The site on this streptococcal DUF262 domain-containing protein posed a problem of mixed chemistry. Its strands displayed aromatic and aliphatic side chains, which favor burial, alongside charged groups and backbone atoms, which need water or a polar partner. A helical minibinder of 79 residues had to accommodate both.

The target sequence was: MEAKIWYNVKIKRIKFKLGAYTMKFTPENKTIKTMFRSYPIMSIPNFQREYSWDKYYYKQFFEDIIEGIEQKDGKLSITDYFVGTMVFSGSEKNDVSIEVIDGQQRLTVITILLSVLTNKFKNINEKELASATFNYIKTKDDYGMPIPKLKSITSYPYFESYVQSIEKCEVSPATEEEENIKKTYDYFELALEEQNLRKFSKFDTSIPYRNLLVAIRDQILQINVISILTEEKEYA

The starting binder was: MSKEEEELALRQIRKLLIKLIVILRKKEHKGPKALLKYAIVMGEILKEFADFIEEKGPENVTDDDIEKYADKYEEKINQ

Predicted complex (target, then binder):
């Protein structure tokens, strides 16, 4: 068993004052699993670039996920996969939401892929896995009402209705951004079909389809990010 | 600082942050350990700039000052 050296890197929080504000700057290595569990609602502000990945990007993203999965003796295992930095503004605690300053394209494509996986688990009667996967897509507010984990103003209500719902609404895309979301979703839905997954030699026919989907889910959740959280807190 | 001065200072911090993010993106090929180190340096540059704003007064801070701090960051991570 190998210890990963960078898992032992000490978190360094930089604190400083600016007038009545205490400023905190916290860079750390996070997985998608930890980020989606620990961060409040991640809101994409309207001045950010709209989701614009074409097939070149989301196909490469999918293939990189598959490449990170290892097969040995009929068993699949996941590896660390690094996707760069993401930057957020707000407080991890006590805030309703934090603002996405950088990283919205990658957060969007990850949410889409987790949504397709949720649907695949439903379709093979894996209700617990579907529910567990969907918990990364929607959370609950203080009143127990479902709310999306990643909030997009420029693709609302399409993104929530088509991607972030357990029961997908039949809503047509109305914008170029929404068309790109749909194309990404449809690509992943086809790519995750069993006959297409089996084209990868590591996905030996002795391994159940369910286990292919679980490995892909777990590889996404093990994606590593350098997360930079900036906080501003006023006293008085 | 007055409320107006604090709001100006926060905008100046945000302006520098955006510039530093652009510089950091150029280094993503260096891998996670390097990027974590560069992100820590980013926080240190922001702290230095905040001290500068406090000393000079936010109304006296120029876009040229912001650019000089961004250049300082880039020099540090290119060593």
């Amino acid at each position: 068993m190998e210890a990963k050296i960078w898992y032992n890197v000490k978190i360094k929080r930089i604190k400083f004052k600016l007038g009545a504000y205490t400023m905190k700057f916290t860079p750390e290595n996070k997985t998608i699993k930890t980020m989606f569990r620990s961060y409040p609602i991640m809101s994409i502000p309207n001045f950010q670039r709209e989701y614009s990945w074409d097939k070149y990007y989301y196909k490469q993203f999918f293939e990189d996920i598959i490449e990170g999965i290892e097969q040995k003796d009929g068993k699949l295992s996941i590896t660390d996969y690094f996707v760069g930095t993401m930057v957020f503004s707000g407080s991890e605690k006590n805030d309703v939401s934090i603002e996405v300053i950088d990283g919205q394209q990658r957060l969007t494509v990850i949410t889409i892929l987790l949504s397709v996986l949720t649907n695949k688990f439903k379709n093979i009667n894996e209700k617990e896995l579907a529910s567990a996967t969907f918990n990364y897509i929607k959370t609950k507010d203080d009143y127990g009402m479902p709310i999306p984990k990643l909030k997009s103003i420029t693709s609302y209500p399409y993104f929530e209705s088509y991607v972030q719902s357990i029961e997908k609404c039949e809503v047509s895309p109305a914008t170029e951004e929404e068309e790109n979301i749909k194309k990404t979703y449809d690509y992943f839905e086809l790519a995750l079909e069993e006959q297409n997954l089996r084209k990868f030699s590591k996905f030996d026919t002795s391994i159940p389809y369910r286990n292919l989907l679980v490995a892909i889910r777990d590889q996404i959740l093990q994606i590593n990010v350098i997360s930079i959280l900036t906080e501003e807190k006023e006293y008085a | 600082m007055s409320k107006e001065e604090e709001e100006l200072a926060l905008r100046q911090i945000r302006k520098l942050l955006i510039k530093l993010i652009v510089i950091l993106r150029k280094k993503e090929h260096k891998g996670p350990k390097a990027l974590l180190k560069y992100a820590i340096v980013m926080g240190e540059i922001l702290k230095e700039f905040a001290d500068f704003i406090e000393e000079k007064g936010p109304e006296n801070v120029t876009d040229d000052d912001i650019e000089k701090y961004a250049d300082k960051y880039e020099e540090k991570i290119n060593q």

All structures and binding effects described here were computed, and none was measured. Swaps always refer to the binder, and the residues they contacted belong to the target.

The first design combined L36K and E44N in the second helix. Leu36 had rested against the target's Val9, Pro27, Glu28 and Ile226, while Glu44 formed a salt bridge with Lys12. The resulting binder was predicted to be looser than the start. Both new side chains only grazed the target, so a charge in a largely nonpolar patch and the missing bridge were both plausible costs.

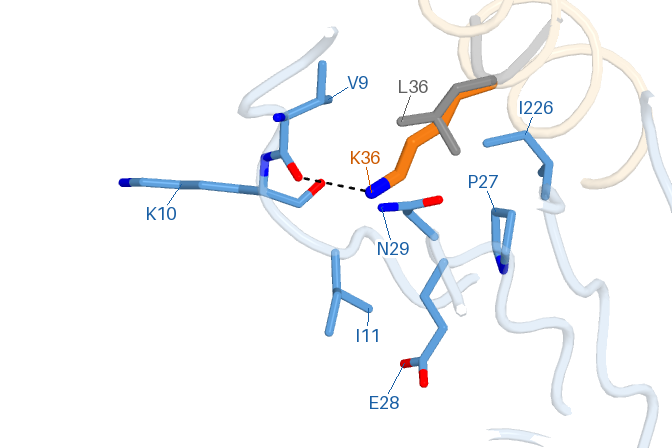
L36K near the target's Val9, Pro27 and Ile226, with the old side chain gray, the new one orange and target residues blue. The close-ups each come from a single predicted structure, whose polar contacts are dashed; the discussion ignores those that don't recur across predictions.

L36F, A39I and I40M altered that leucine, an alanine facing the target's Pro27 and Ile228, and an isoleucine against Lys12. Engagement with the target likely faded. All three replacements found nonpolar partners, with Ile39 adding Phe25 and Ile226, but the binder's Lys33 left Trp6. Extra bulk may have unsettled the helix.

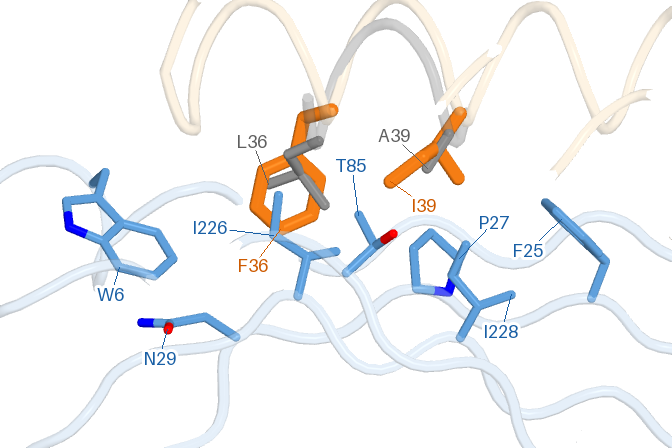
L36F and A39I beside the target's Phe25, Pro27, Ile226 and Ile228.

L10R replaced a first-helix leucine lying on the target's Tyr21 and Met23, while G31A and G43S replaced glycines skimming Phe82 and the Ile14, Phe16 and Phe25 cluster, respectively. These swaps appeared to impair predicted binding severely. Arg10 paired with Glu232 but abandoned Met23, Ala31 made no lasting contact, and Ser43 pressed a polar group against Ile14 and Phe25. The new salt bridge evidently could not offset the other changes.

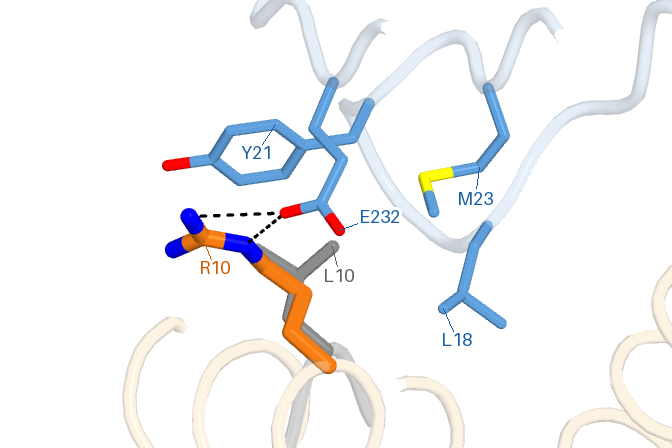
L10R among the target's Tyr21, Met23 and Glu232.

A39V came with M42S and E54L. The binder's Met42 had covered Phe25, and Glu54 had touched Leu18 and hydrogen-bonded to the Gly19 backbone. Once these were introduced, the modelled interaction weakened sharply. Val39 reached Phe25, but Ser42 hardly did, and Leu54 could not supply the hydrogen bond. Either loss may have mattered.

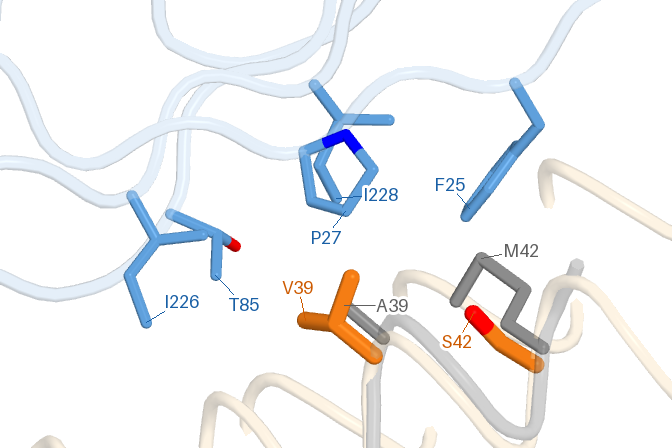
A39V and M42S near the target's Phe25, Pro27 and Ile228.

E6P, I13L and R25E changed the first helix, where Glu6 hydrogen-bonded to the target's Ala20 backbone, Ile13 brushed Phe16, Leu18 and Met23, and Arg25 paired with Asp102. Together they greatly impaired predicted binding. Pro6 retained only Tyr21, Leu13 settled on Met23, and Glu25 paired with Arg106 but lay near Asp102. Charge repulsion and proline's poor fit in a helix were possible causes.

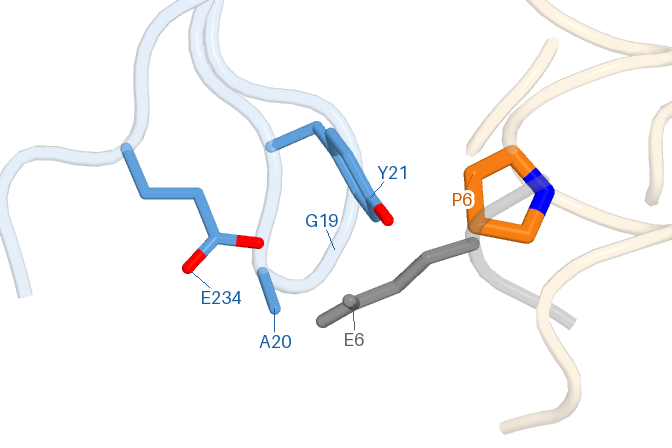
E6P beside the target's Gly19, Ala20 and Tyr21.

The next design carried E28Q and K33E. The binder's Glu28, in the loop between the helices, had touched Gly84 and hydrogen-bonded to the Thr85 backbone, while Lys33 leaned on Trp6. This binder was predicted to be tighter, and it became the best design so far. Gln28 bonded to both backbone and side chain of Thr85, whereas Glu33 made no stable contact. An amide can both donate and accept hydrogen bonds, which may have helped, although neither swap was tested alone.

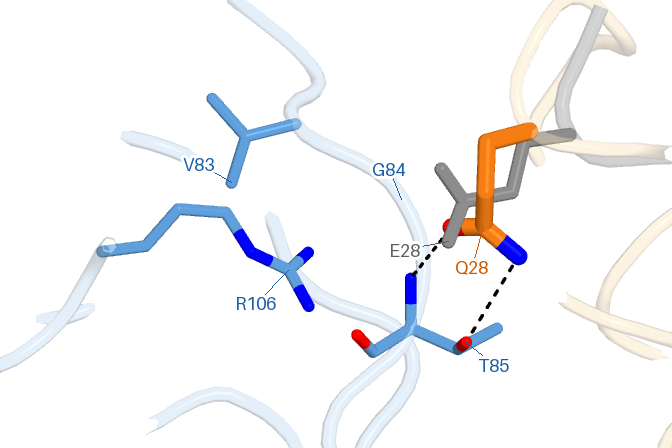
E28Q beside the target's Gly84, Thr85 and Arg106.

On this new background, A9K, I40L and L46M replaced residues that touched the target's Leu18, skimmed Ile14 and Pro27, and covered Phe16 and Phe25, respectively. Engagement likely remained steady, and the swaps were not retained. Lys9 still met Leu18, Leu40 reached Lys12 and Pro27, and Met46 kept only Phe16. Small gains and losses may have cancelled.

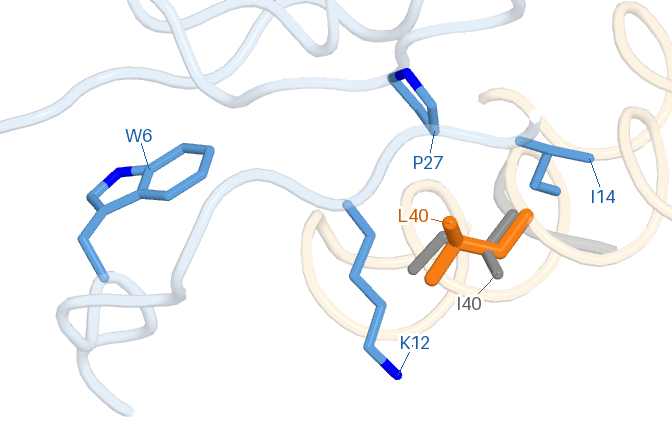
I40L near the target's Lys12, Ile14 and Pro27.

I13V, P32M and A50L altered the loosely engaged Ile13, a proline against the target's Phe82, and an alanine against Phe16. They appeared to impair predicted binding. Yet Val13 contacted Met23, Met32 added Trp6, Asn224 and Ile226, and Leu50 added Leu18 and Met23. These contacts did not explain the decline, though proline may have helped to start the second helix.

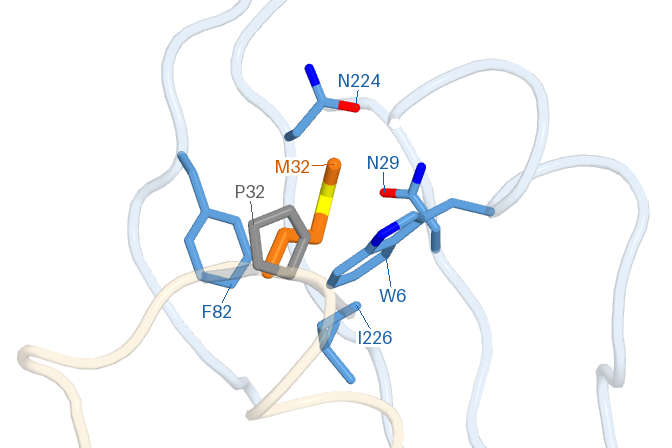
P32M among the target's Trp6, Phe82, Asn224 and Ile226.

Q28E and L36M exchanged the glutamine bonded to the target's Thr85 and the leucine now against Lys12, Pro27 and Ile226. With both introduced, the modelled interaction persisted essentially unaltered, and neither was kept. The restored glutamate traded Thr85 for a salt bridge with Arg106, while Met36 spread from Val9 and Pro27 to Asn29 and Ile226. Either polar pairing might therefore serve, unless methionine masked a loss.

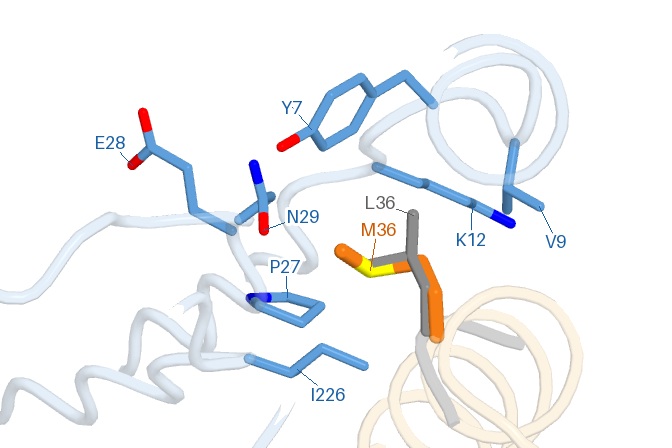
L36M near the target's Val9, Pro27, Asn29 and Ile226.

I40M and G43M replaced neighbors that had only lightly touched the target around Ile14. When introduced, they strongly impaired predicted binding. Met40 reached Ile11 and Lys12, and Met43 met Lys12, Arg13, Ile14, Phe25 and Pro27, but the binder's Ala39 lost Pro27. As with serine earlier, a side chain at position 43 may have obstructed the helix's close approach.

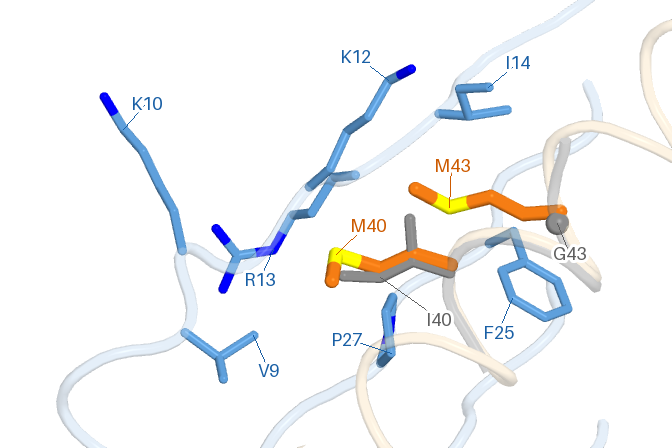
G43M and I40M near the target's Lys12, Ile14, Phe25 and Pro27.

Q28F, A39K and A50Q were evaluated at the positions facing the target's Thr85, Pro27 and Ile228, and Phe16, respectively. The binder was predicted to be far looser, and it adopted a different pose. Phe28 found no stable partner, Lys39 merely grazed Tyr7, and Gln50 brushed Phe16. Removing hydrogen bonds while directing polar groups at nonpolar surface probably disfavored the original placement.

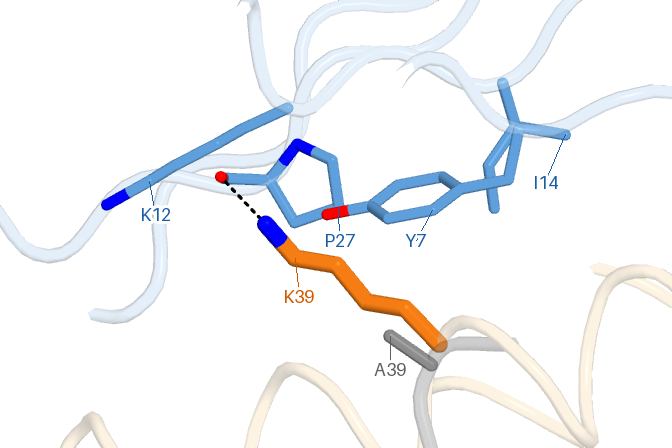
A39K, with the old binder laid onto the new pose, near the target's Tyr7, Lys12 and Pro27.

A39M, E44K and I53V altered the same alanine, a glutamate now only skimming the target's Ile14, and an isoleucine against Leu18. Engagement likely faded considerably. Met39 added Thr85 and Ile226, but Lys44 lay near the similarly charged Lys12, and both Val53 and Glu54 lost Leu18. Repulsion and poorer coverage of Leu18 could each have contributed.

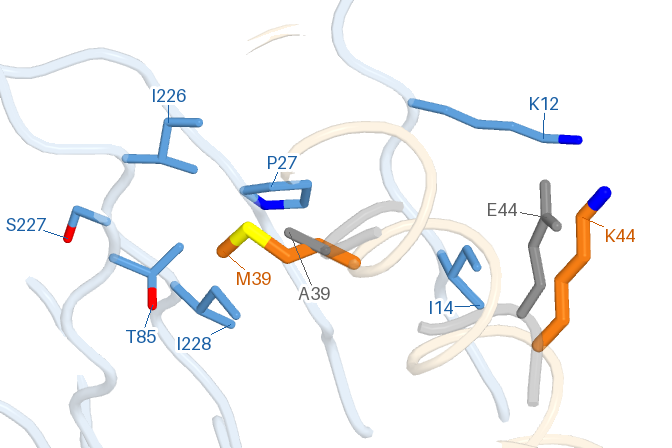
A39M and E44K near the target's Lys12, Pro27, Ile226 and Ile228.

A39H and L46F placed rings where alanine had faced the target's Pro27 and Ile228 and leucine had covered Phe16 and Phe25. The pair appeared to impair predicted binding severely. His39 traded Ile228 for Phe25, Phe46 kept the leucine's partners, and the binder's Leu10 and Glu54 left Leu18. Every enlargement of Ala39 had accompanied a decline, suggesting limited room, although none was isolated.

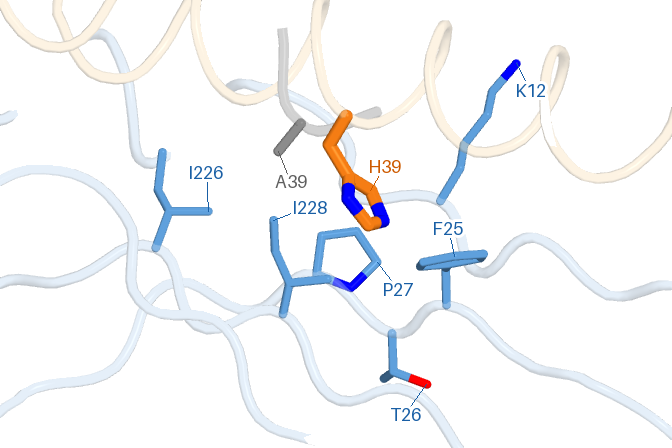
A39H among the target's Phe25, Pro27 and Ile228.

E6Q, L36M and L46Y revisited the leucines beside the target's Pro27 and Phe16, along with a glutamate that bonded to Ala20 but lay near the acidic Glu234. Once they were introduced, the modelled interaction strengthened, giving a new best design so far. Gln6 rested on Ala20 and Tyr21 without the hydrogen bond or the like-charge pairing, Met36 held Pro27, Glu28 and Ile226, and Tyr46 added Thr230. The binder's Ile13 and Leu17 also engaged more closely. Relieved repulsion and tyrosine's longer reach were plausible contributors.

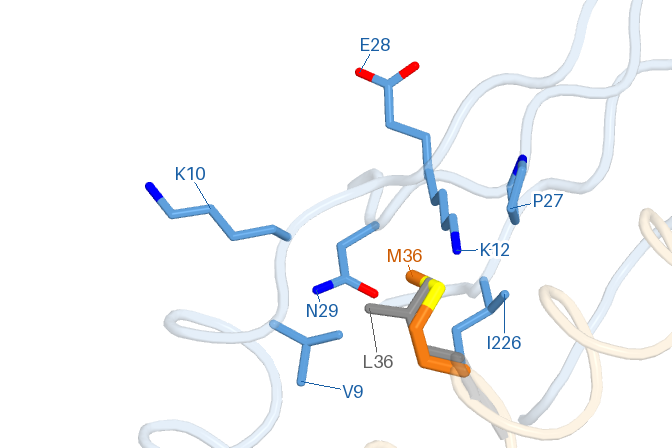
L36M beside the target's Pro27, Glu28 and Ile226.

From there, L17F and Y46F changed two residues touching the target's Thr230, and I53E changed one against Leu18. Together they impaired predicted binding. Phe17 added Val87, but Phe46 lost Thr230, Glu53 scarcely reached Leu18, and the binder's Arg14 lost its bridge to Glu99. The missing hydroxyl or the charge beside Leu18 may have been responsible.

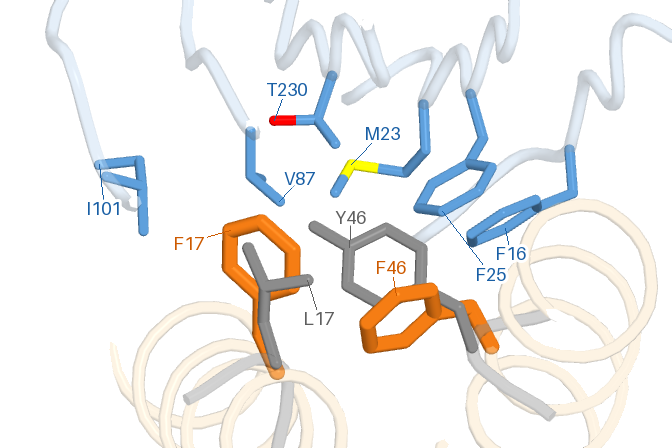
Y46F and L17F near the target's Phe16, Phe25, Val87 and Thr230.

The best design overall carried E6Q, E28Q, K33E, L36M and L46Y, and was predicted to bind better than the start through a confidently modelled interface.

Its sequence was: MSKEEQELALRQIRKLLIKLIVILRKKQHKGPEALMKYAIVMGEIYKEFADFIEEKGPENVTDDDIEKYADKYEEKINQ

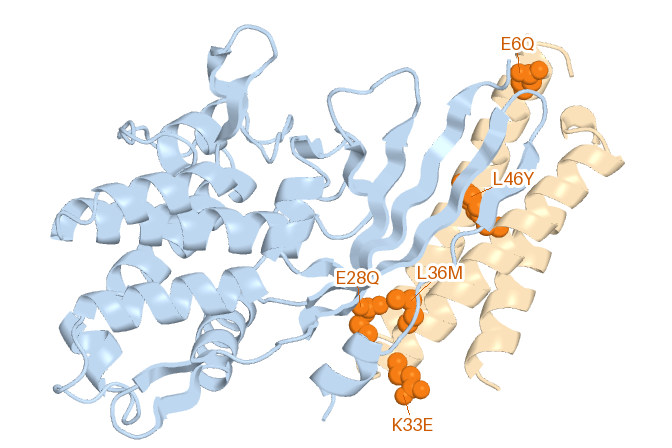
The final complex, with the target pale blue, the binder pale orange and side chains differing from the start as orange spheres.

Although swaps were always tested in groups, the predictions favored a consistent chemistry. The target's Phe16, Leu18, Tyr21, Met23 and Phe25 suited nonpolar cover from the binder's Leu10, Ile13, Met42 and Ile53, with Tyr46 extending to Thr230. Leucine or methionine fitted position 36 against Pro27 and Ile226, while Ala39, Gly43 and Ala50 were best left small. Polar support came from Gln28 at Thr85, Glu54 at the Gly19 backbone, and Arg14 and Arg25 opposite Glu99 and Asp102, with neutral glutamine at position 6. The predictions disfavored charges on the nonpolar patches, like charges facing Lys12 or Asp102, and bulk that added contacts where the helix already lay close.